# Side-chain replacements in a minibinder against a bacterial methyltransferase

The target was a bacterial SAM-dependent methyltransferase.

Target sequence: MKEPFLEPILRKMRVNKVLPTIRRYPDCRLLDVGCGWDNLLLNTVGPFIGSGVGIDFKVRESESARIKTIRMTMTASLPFEAESFDIVTMLAVLEHLSDPPGMMRETERILKVGGRLVLTVPSKIARPVLQFLCYRLKIVSEPEMRDHKQYYDRGALEKLFSQTGMIIEHHRYFEMGMNNFCVARKR

Starting minibinder: MSEEDKKKFEEIKKILDKAKEKGLSKSQLGELLLILLAIFADDFVVEFDENDNANVYKYSEEDSDKKEHILTMTPEEIDEYYEEIYNKYLK

Folding the sequences together gives this model.
Amino acid sequence: MKEPFLEPILRKMRVNKVLPTIRRYPDCRLLDVGCGWDNLLLNTVGPFIGSGVGIDFKVRESESARIKTIRMTMTASLPFEAESFDIVTMLAVLEHLSDPPGMMRETERILKVGGRLVLTVPSKIARPVLQFLCYRLKIVSEPEMRDHKQYYDRGALEKLFSQTGMIIEHHRYFEMGMNNFCVARKR
Amino acid sequence: MSEEDKKKFEEIKKILDKAKEKGLSKSQLGELLLILLAIFADDFVVEFDENDNANVYKYSEEDSDKKEHILTMTPEEIDEYYEEIYNKYLK
């Protein structure tokens, strides 16, 4: 499996960044959008949550008493009832979506009132950092740089959420400012 | 040093060793070390300027869009810092 030079550590850091937030909601029902082939987030938080569903187009389907994975395309039409989840996570997903506003509306639909979307998404400074790593240090390839379609800052996230009834409760940059951590709540 | 810090330095060493295998110079390894430390430090950012100085900032706890300049390191200071960290934590 081809993987960017820093991705193994960055992937672990994304999970570690969101873990404290998820731990605040014991026994929650969590949907992980873009859970990956290895279902890393749900396998990490499983002991703390009530139940979890992971979706990804490349995950192996499985089901235990509390954790289920579904192989599917992630579009703005998800096969879940309204107000089904306490928490929805999207770690490094938003930048790959063809219809971010549509997905945010769908997320709002499936979240319970008072439920939360927890996401990470590359920030705008990730581009010049990747360029430095590629051209100055030569440890990132040009194909790895071209893999990112959309970058966000806090303003872009606020604009995206302004089209929904969700409000941003928390926003921080992390990973040398290359990533956004954002928690939005359904009113 | 905490167990978490030990794990972070183990990861940093692995990455620096791979970079050495790719032929990075000592100065490039120093630049990479600063980037890795900033990645592991939750709120820090490093930017390199036209003279290859490293400008270090920390994001504000109150306003995530604000950052405060903490220090600047010259290329010579970066090299010295790399040697210090390597000898103390990575050897």
């Amino acid at each position: 499996m081809k993987e960017p030079f820093l991705e193994p550590i960055l992937r672990k850091m994304r999970v570690n960044k969101v873990l404290p937030t998820i731990r605040r909601y014991p026994d929650c029902r969590l949907l992980d959008v873009g859970c990956g082939w290895d279902n890393l987030l749900l396998n990490t938080v499983g002991p703390f949550i009530g139940s979890g569903v992971g979706i990804d187009f490349k995950v192996r389907e499985s089901e235990s008493a509390r954790i289920k994975t579904i192989r599917m395309t992630m579009t703005a039409s998800l096969p879940f009832e309204a107000e089904s989840f306490d928490i929805v996570t999207m770690l490094a997903v938003l930048e790959h979506l063809s219809d971010p506003p549509g997905m945010m509306r769908e997320t709002e639909r499936i979240l319970k009132v008072g439920g939360r979307l927890v996401l990470t998404v590359p920030s705008k400074i990730a581009r010049p950092v990747l360029q430095f790593l590629c051209y100055r240090l030569k440890i990132v390839s040009e194909p790895e740089m071209r893999d990112h379609k959309q970058y966000y800052d806090r303003g872009a996230l606020e604009k995206l959420f302004s089209q929904t009834g969700m409000i941003i409760e928390h926003h921080r940059y992390f990973e040398m400012g290359m990533n956004n951590f954002c928690v939005a709540r359904k009113r | 040093m905490s167990e978490e810090d030990k794990k972070k330095f183990e990861e940093i060493k692995k990455i620096l060793d791979k970079a050495k295998e790719k032929g990075l110079s000592k100065s490039q390894l120093g630049e990479l070390l600063l980037i890795l430390l900033a990645i592991f430090a939750d709120d820090f950012v490093v930017e390199f300027d036209e003279n290859d100085n490293a400008n270090v900032y920390k994001y504000s706890e109150e306003d995530s869009d604000k950052k405060e300049h903490i220090l600047t390191m010259t290329p010579e200071e970066i090299d010295e810092y790399y040697e210090e960290i390597y000898n103390k934590y990575l050897k």

All structures and outcomes here were computed rather than measured, and real binding may differ.

## The central contacts and the loop at their edge

Round 1 changed the binder's phenylalanine 48 to methionine, in the first strand, where its ring lay against target Phe132. Predicted affinity fell sharply, and the starting design remained the reference. The variant could not be placed reliably, so the value of the aromatic pairing could only be inferred.

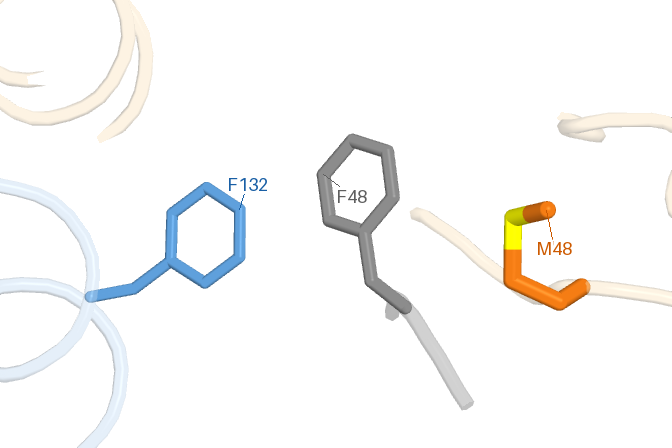
Phenylalanine 48 to methionine, overlaid on the earlier pose, with the old side chain gray, the new one orange and target Phe132 blue. These views use one predicted model apiece and draw its polar contacts as dashes; some don't hold up in repeat predictions, and the text doesn't count them.

In round 2, alanine 38 to phenylalanine enlarged a second-helix residue that touched target Met176. The calculation strongly disfavored it and gave no dependable complex. A ring probably needed more room than the methyl group had occupied.

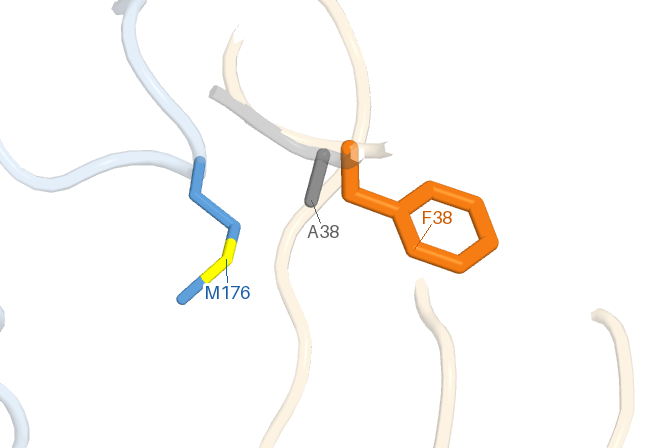
Alanine 38 to phenylalanine beside target Met176.

Round 3 changed serine 64 to glutamate, in a loop where the serine hydrogen-bonded to target Arg154 and His171. Computed binding went far down. With no trustworthy pose, it was unclear why an acid fared so poorly near an arginine.

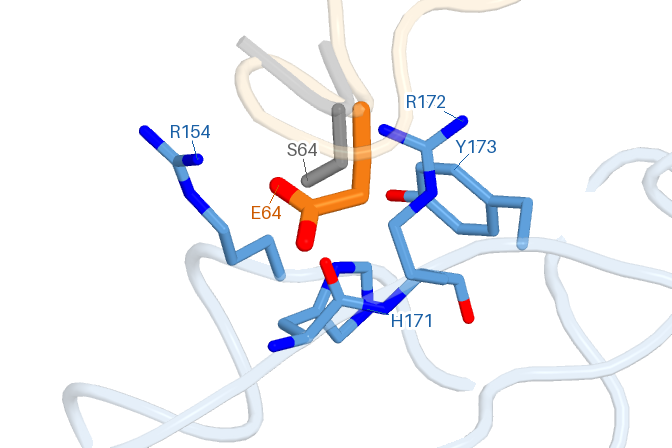
Serine 64 to glutamate, overlaid on the earlier pose, with target Arg154, His171, Arg172 and Tyr173.

Round 4 combined leucine 32 to methionine with glutamate 62 to aspartate. The second-helix leucine rested on target Leu137 and Ile139, while the loop glutamate grazed target Arg172. Predicted affinity was much lower, and the binding mode uncertain. Methionine may have fitted less snugly than branched leucine, but the two effects could not be separated.

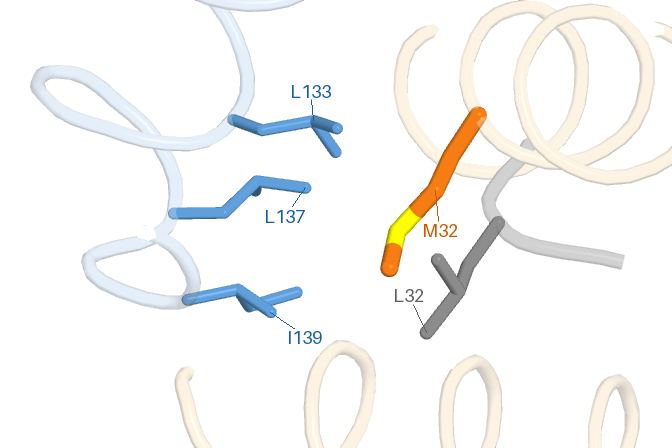
Leucine 32 to methionine among target Leu133, Leu137 and Ile139.

In round 5, glutamate 61 to aspartate shortened another loop residue that just reached target Arg172. Predicted affinity decreased. No reliable arrangement emerged, though a shorter acid would plausibly reach the arginine less easily.

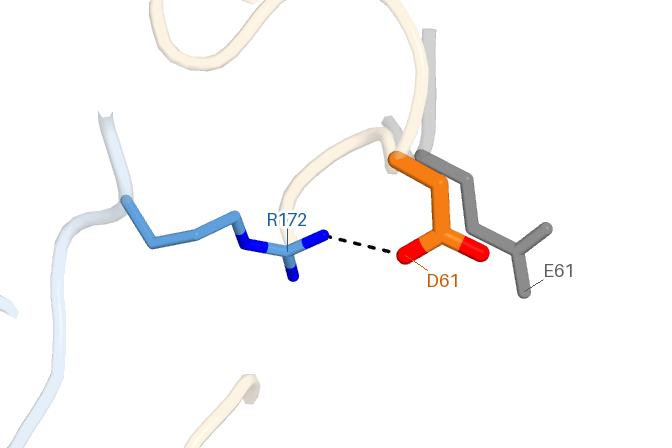
Glutamate 61 to aspartate near target Arg172.

Round 6 changed serine 64 to leucine, again replacing the hydrogen-bond partner of target Arg154 and His171. Computed binding went up, and this design became the reference. The leucine lay on a different patch, formed by target Ile125, Tyr173 and Gly177, which apparently suited a nonpolar side chain.

Contacts shifted elsewhere too. Binder Asp42 traded its salt bridge with target Lys17 for a hydrogen bond to the backbone of target Met176. That methionine gained binder Val45 as a neighbor and lost binder Ile35, while binder Phe40 left target Met13.

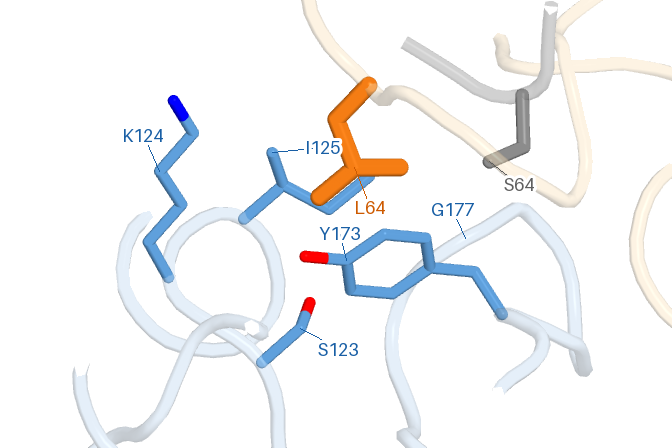
Serine 64 to leucine, with the old binder overlaid on the new pose, near target Ile125, Tyr173 and Gly177.

## The helices facing target Arg136 and Phe5

Round 7 changed glutamine 28 to asparagine in the second helix. The glutamine touched target Leu137 and hydrogen-bonded to the backbone of target Arg136. The calculation disfavored the replacement. Asparagine kept the leucine contact but lost the hydrogen bond, probably because its amide fell one methylene short.

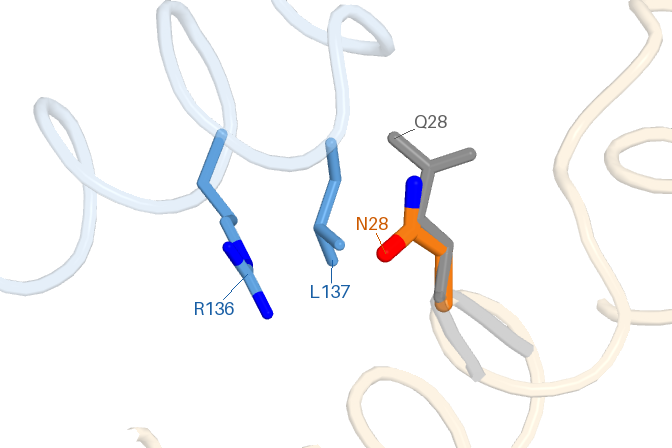
Glutamine 28 to asparagine beside target Arg136 and Leu137.

In round 8, glutamate 31 to arginine reversed a charge on the same helix, where the glutamate leaned on target Phe132 and formed a salt bridge with target Arg136. Predicted affinity decreased steeply. Contact with the ring survived but the bridge did not, and the two arginines may have repelled each other.

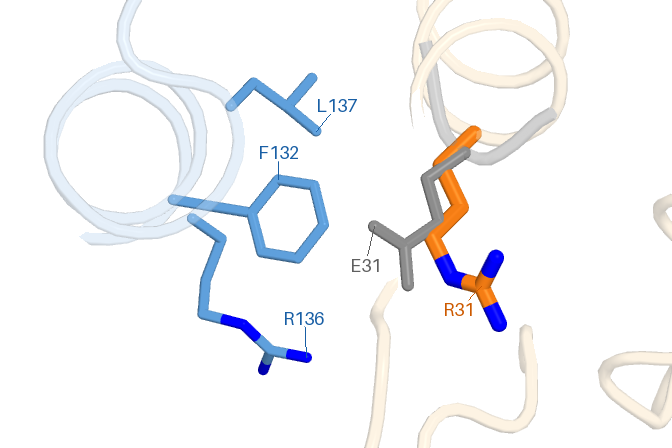
Glutamate 31 to arginine with target Phe132, Arg136 and Leu137.

Round 9 paired glutamate 31 to aspartate, shortening that salt-bridge partner, with glutamate 61 to leucine. In the reference, binder Glu61 lay along target Arg172 and shared a main-chain hydrogen bond with target Tyr173. Computed binding dropped greatly, leaving no credible pose. The shorter reach at 31, the missing charge at 61, or both could have been responsible.

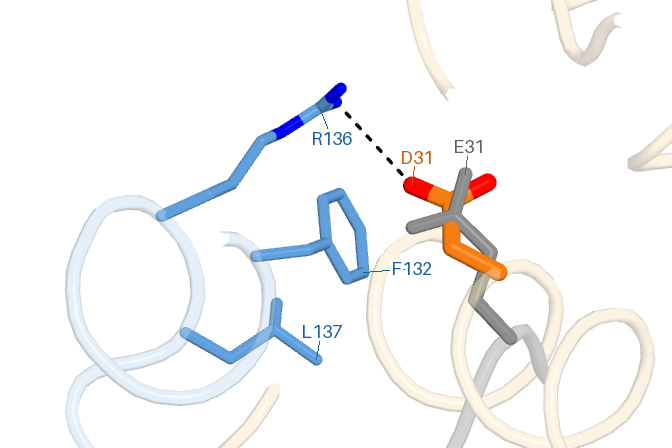
Glutamate 31 to aspartate with target Phe132, Arg136 and Leu137.

Round 10 changed alanine 19 to leucine, at a first-helix position that only brushed target Phe5. Predicted affinity was far lower. Leucine reached target Phe5 and Ile139, but binder Lys22 lost its contact with that phenylalanine, and binder Asp42 its hydrogen bond to target Met176. The added bulk seemed to disturb the surrounding fit.

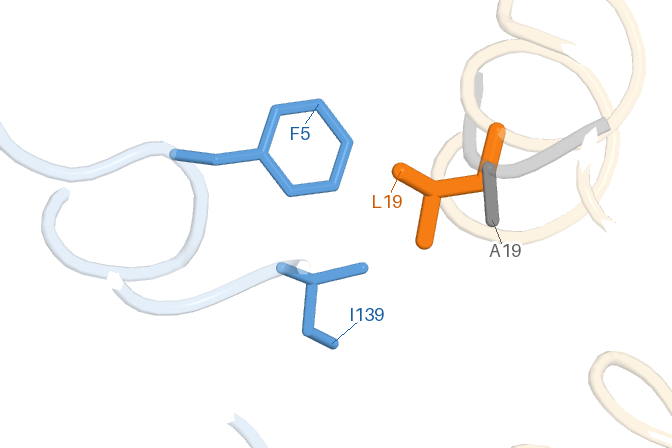
Alanine 19 to leucine near target Phe5 and Ile139.

Round 11 changed glutamate 31 to threonine, at the position facing target Phe132 and Arg136. This was heavily disfavored by the calculation. Threonine still touched the ring but made no salt bridge. Since a neutral residue was also costly, loss of the ion pair could explain round 8 even without repulsion.

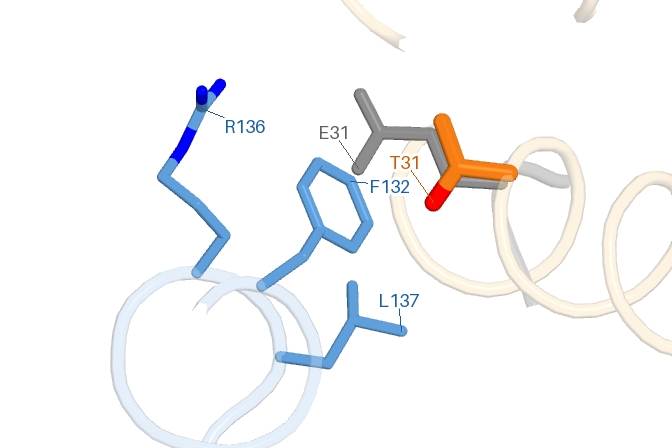
Glutamate 31 to threonine with target Phe132, Arg136 and Leu137.

## The first strand and the surface around target Met176

In round 12, valine 45 to alanine trimmed a first-strand residue that contacted target Ile125 and Met176. Predicted affinity increased, and the alanine joined Leu64 in the reference. It retained only the methionine contact, while binder Tyr59 gained one with target Phe174 and binder Asp42 lost its hydrogen bond to target Met176. The smaller residue may have let the surfaces settle together, although the contacts offered no clear explanation.

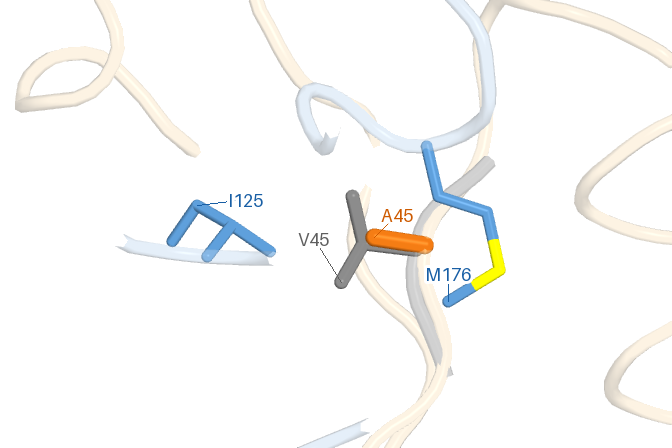
Valine 45 to alanine beside target Ile125 and Met176.

Round 13 combined phenylalanine 44 to isoleucine with tyrosine 59 to methionine. The strand phenylalanine scarcely met target Met176, whereas the loop tyrosine lay against target Phe174, Met176 and Gly177 and hydrogen-bonded to the backbone of target Glu175. The calculation favored the pair, and both were carried forward.

Each new side chain merely skimmed target Met176. However, binder Asp42 gained main-chain hydrogen bonds with target Glu175 and Met176, and binder Glu61 formed a salt bridge with target Arg172 as binder Glu62 stopped packing against it. The benefit probably came through these neighbors, and neither replacement could be credited alone.

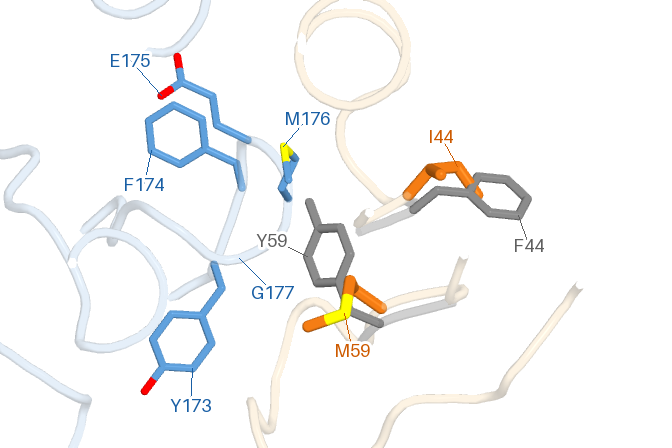
Tyrosine 59 to methionine and phenylalanine 44 to isoleucine along target Tyr173 through Gly177.

Round 14 changed phenylalanine 48 to leucine, on the strand opposite target Phe132. Computed binding went down. Leucine kept that contact, and binder Asp52 even gained a salt bridge with target Arg136. Together with the methionine result, this suggested that a flat aromatic face suited the site better than hydrophobicity alone.

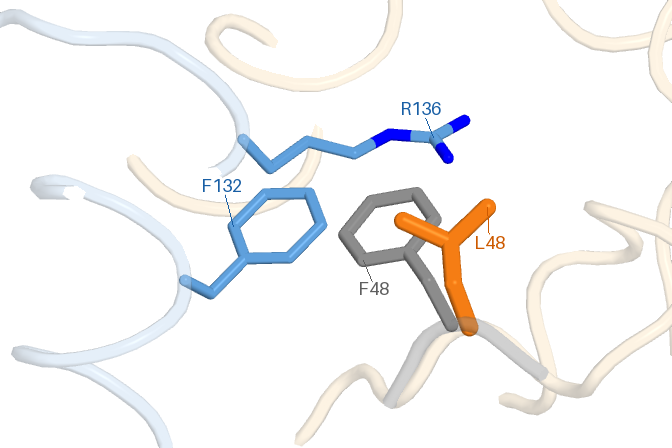
Phenylalanine 48 to leucine with target Phe132 and Arg136.

Round 15 joined alanine 38 to valine with leucine 64 to glutamine. The alanine sat against target Met176, and the leucine against target Lys124, Ile125, Tyr173 and Gly177. A large decrease in predicted affinity followed, with no well-defined complex. Crowding at 38 and polarity at 64 would each fit earlier rounds, but neither was isolated here.

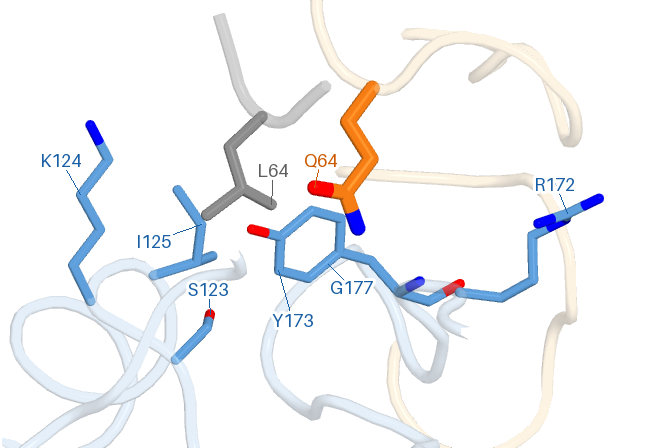
Leucine 64 to glutamine, overlaid on the earlier pose, near target Lys124, Ile125, Tyr173 and Gly177.

Round 16 changed isoleucine 39 to histidine, where the second helix met target Leu10, Met13, Met176 and Met178. Predicted affinity was much lower. Histidine touched target Ile9 and Met13 and hydrogen-bonded to target Glu175, but gave up the other nonpolar partners. Binder Glu11 also lost target Ile9, and binder Leu64 and Asp65 lost their interactions with target Lys124. The new hydrogen bond apparently could not repay the lost hydrophobic packing.

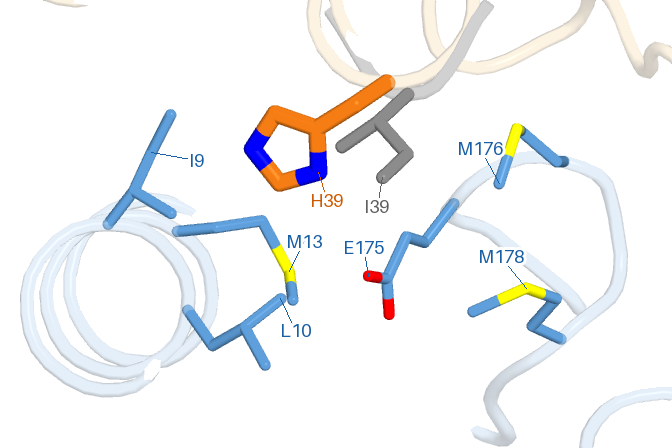
Isoleucine 39 to histidine among target Ile9, Leu10, Met13, Glu175, Met176 and Met178.

Round 17 changed glutamate 47 to leucine, at a first-strand position with no consistent target contact. Computed binding rose, making this the reference. Leucine lightly touched target Ile125, Pro128 and Val129, while binder Asp42 lost its main-chain pairing with target Glu175 and binder Glu62 a salt bridge with target Arg172. Removing a charge beside a nonpolar patch may have mattered more than such faint packing.

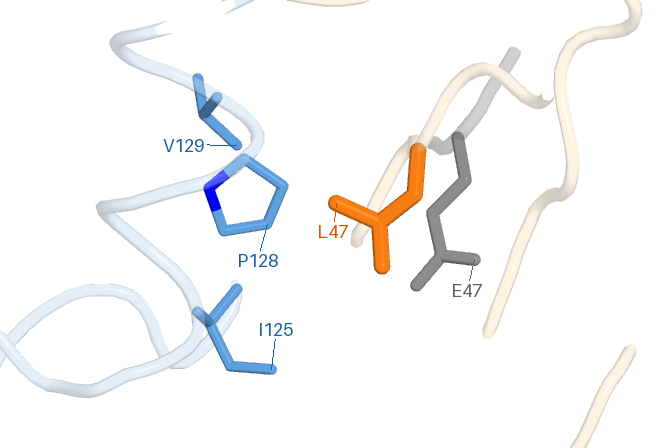
Glutamate 47 to leucine near target Ile125, Pro128 and Val129.

## The interface as a whole

The design from round 17 was the best overall, with a far higher predicted affinity than the start. It carried phenylalanine 44 to isoleucine, valine 45 to alanine, glutamate 47 to leucine, tyrosine 59 to methionine and serine 64 to leucine.

Final minibinder: MSEEDKKKFEEIKKILDKAKEKGLSKSQLGELLLILLAIFADDIAVLFDENDNANVYKMSEEDLDKKEHILTMTPEEIDEYYEEIYNKYLK

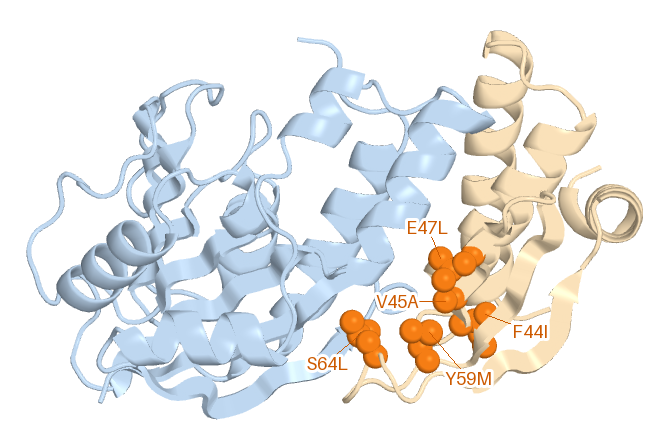
The final complex, with the target pale blue, the binder pale orange and the side chains that differ from the start as orange spheres.

The predictions favored a largely nonpolar interface. Binder Ile15 met target Phe5 and Leu6, binder Leu32 met target Leu137 and Ile139, and binder Ile35 and Phe48 shared target Phe132. The preferred side chains were an aromatic ring at binder position 48, an aliphatic group at 39 among the target's methionines, small alanines at 19, 38 and 45, and leucines at 47 and 64 near target Ile125.

Among polar contacts, the predictions favored side chains with enough reach: binder Gln28 for the backbone of target Arg136, binder Glu31 for its charge, and binder Glu61 for target Arg172. They disfavored shortening these residues, removing the negative charge at 31, putting a polar group at 39 or an acid at 64, and adding bulk at 19 or 38.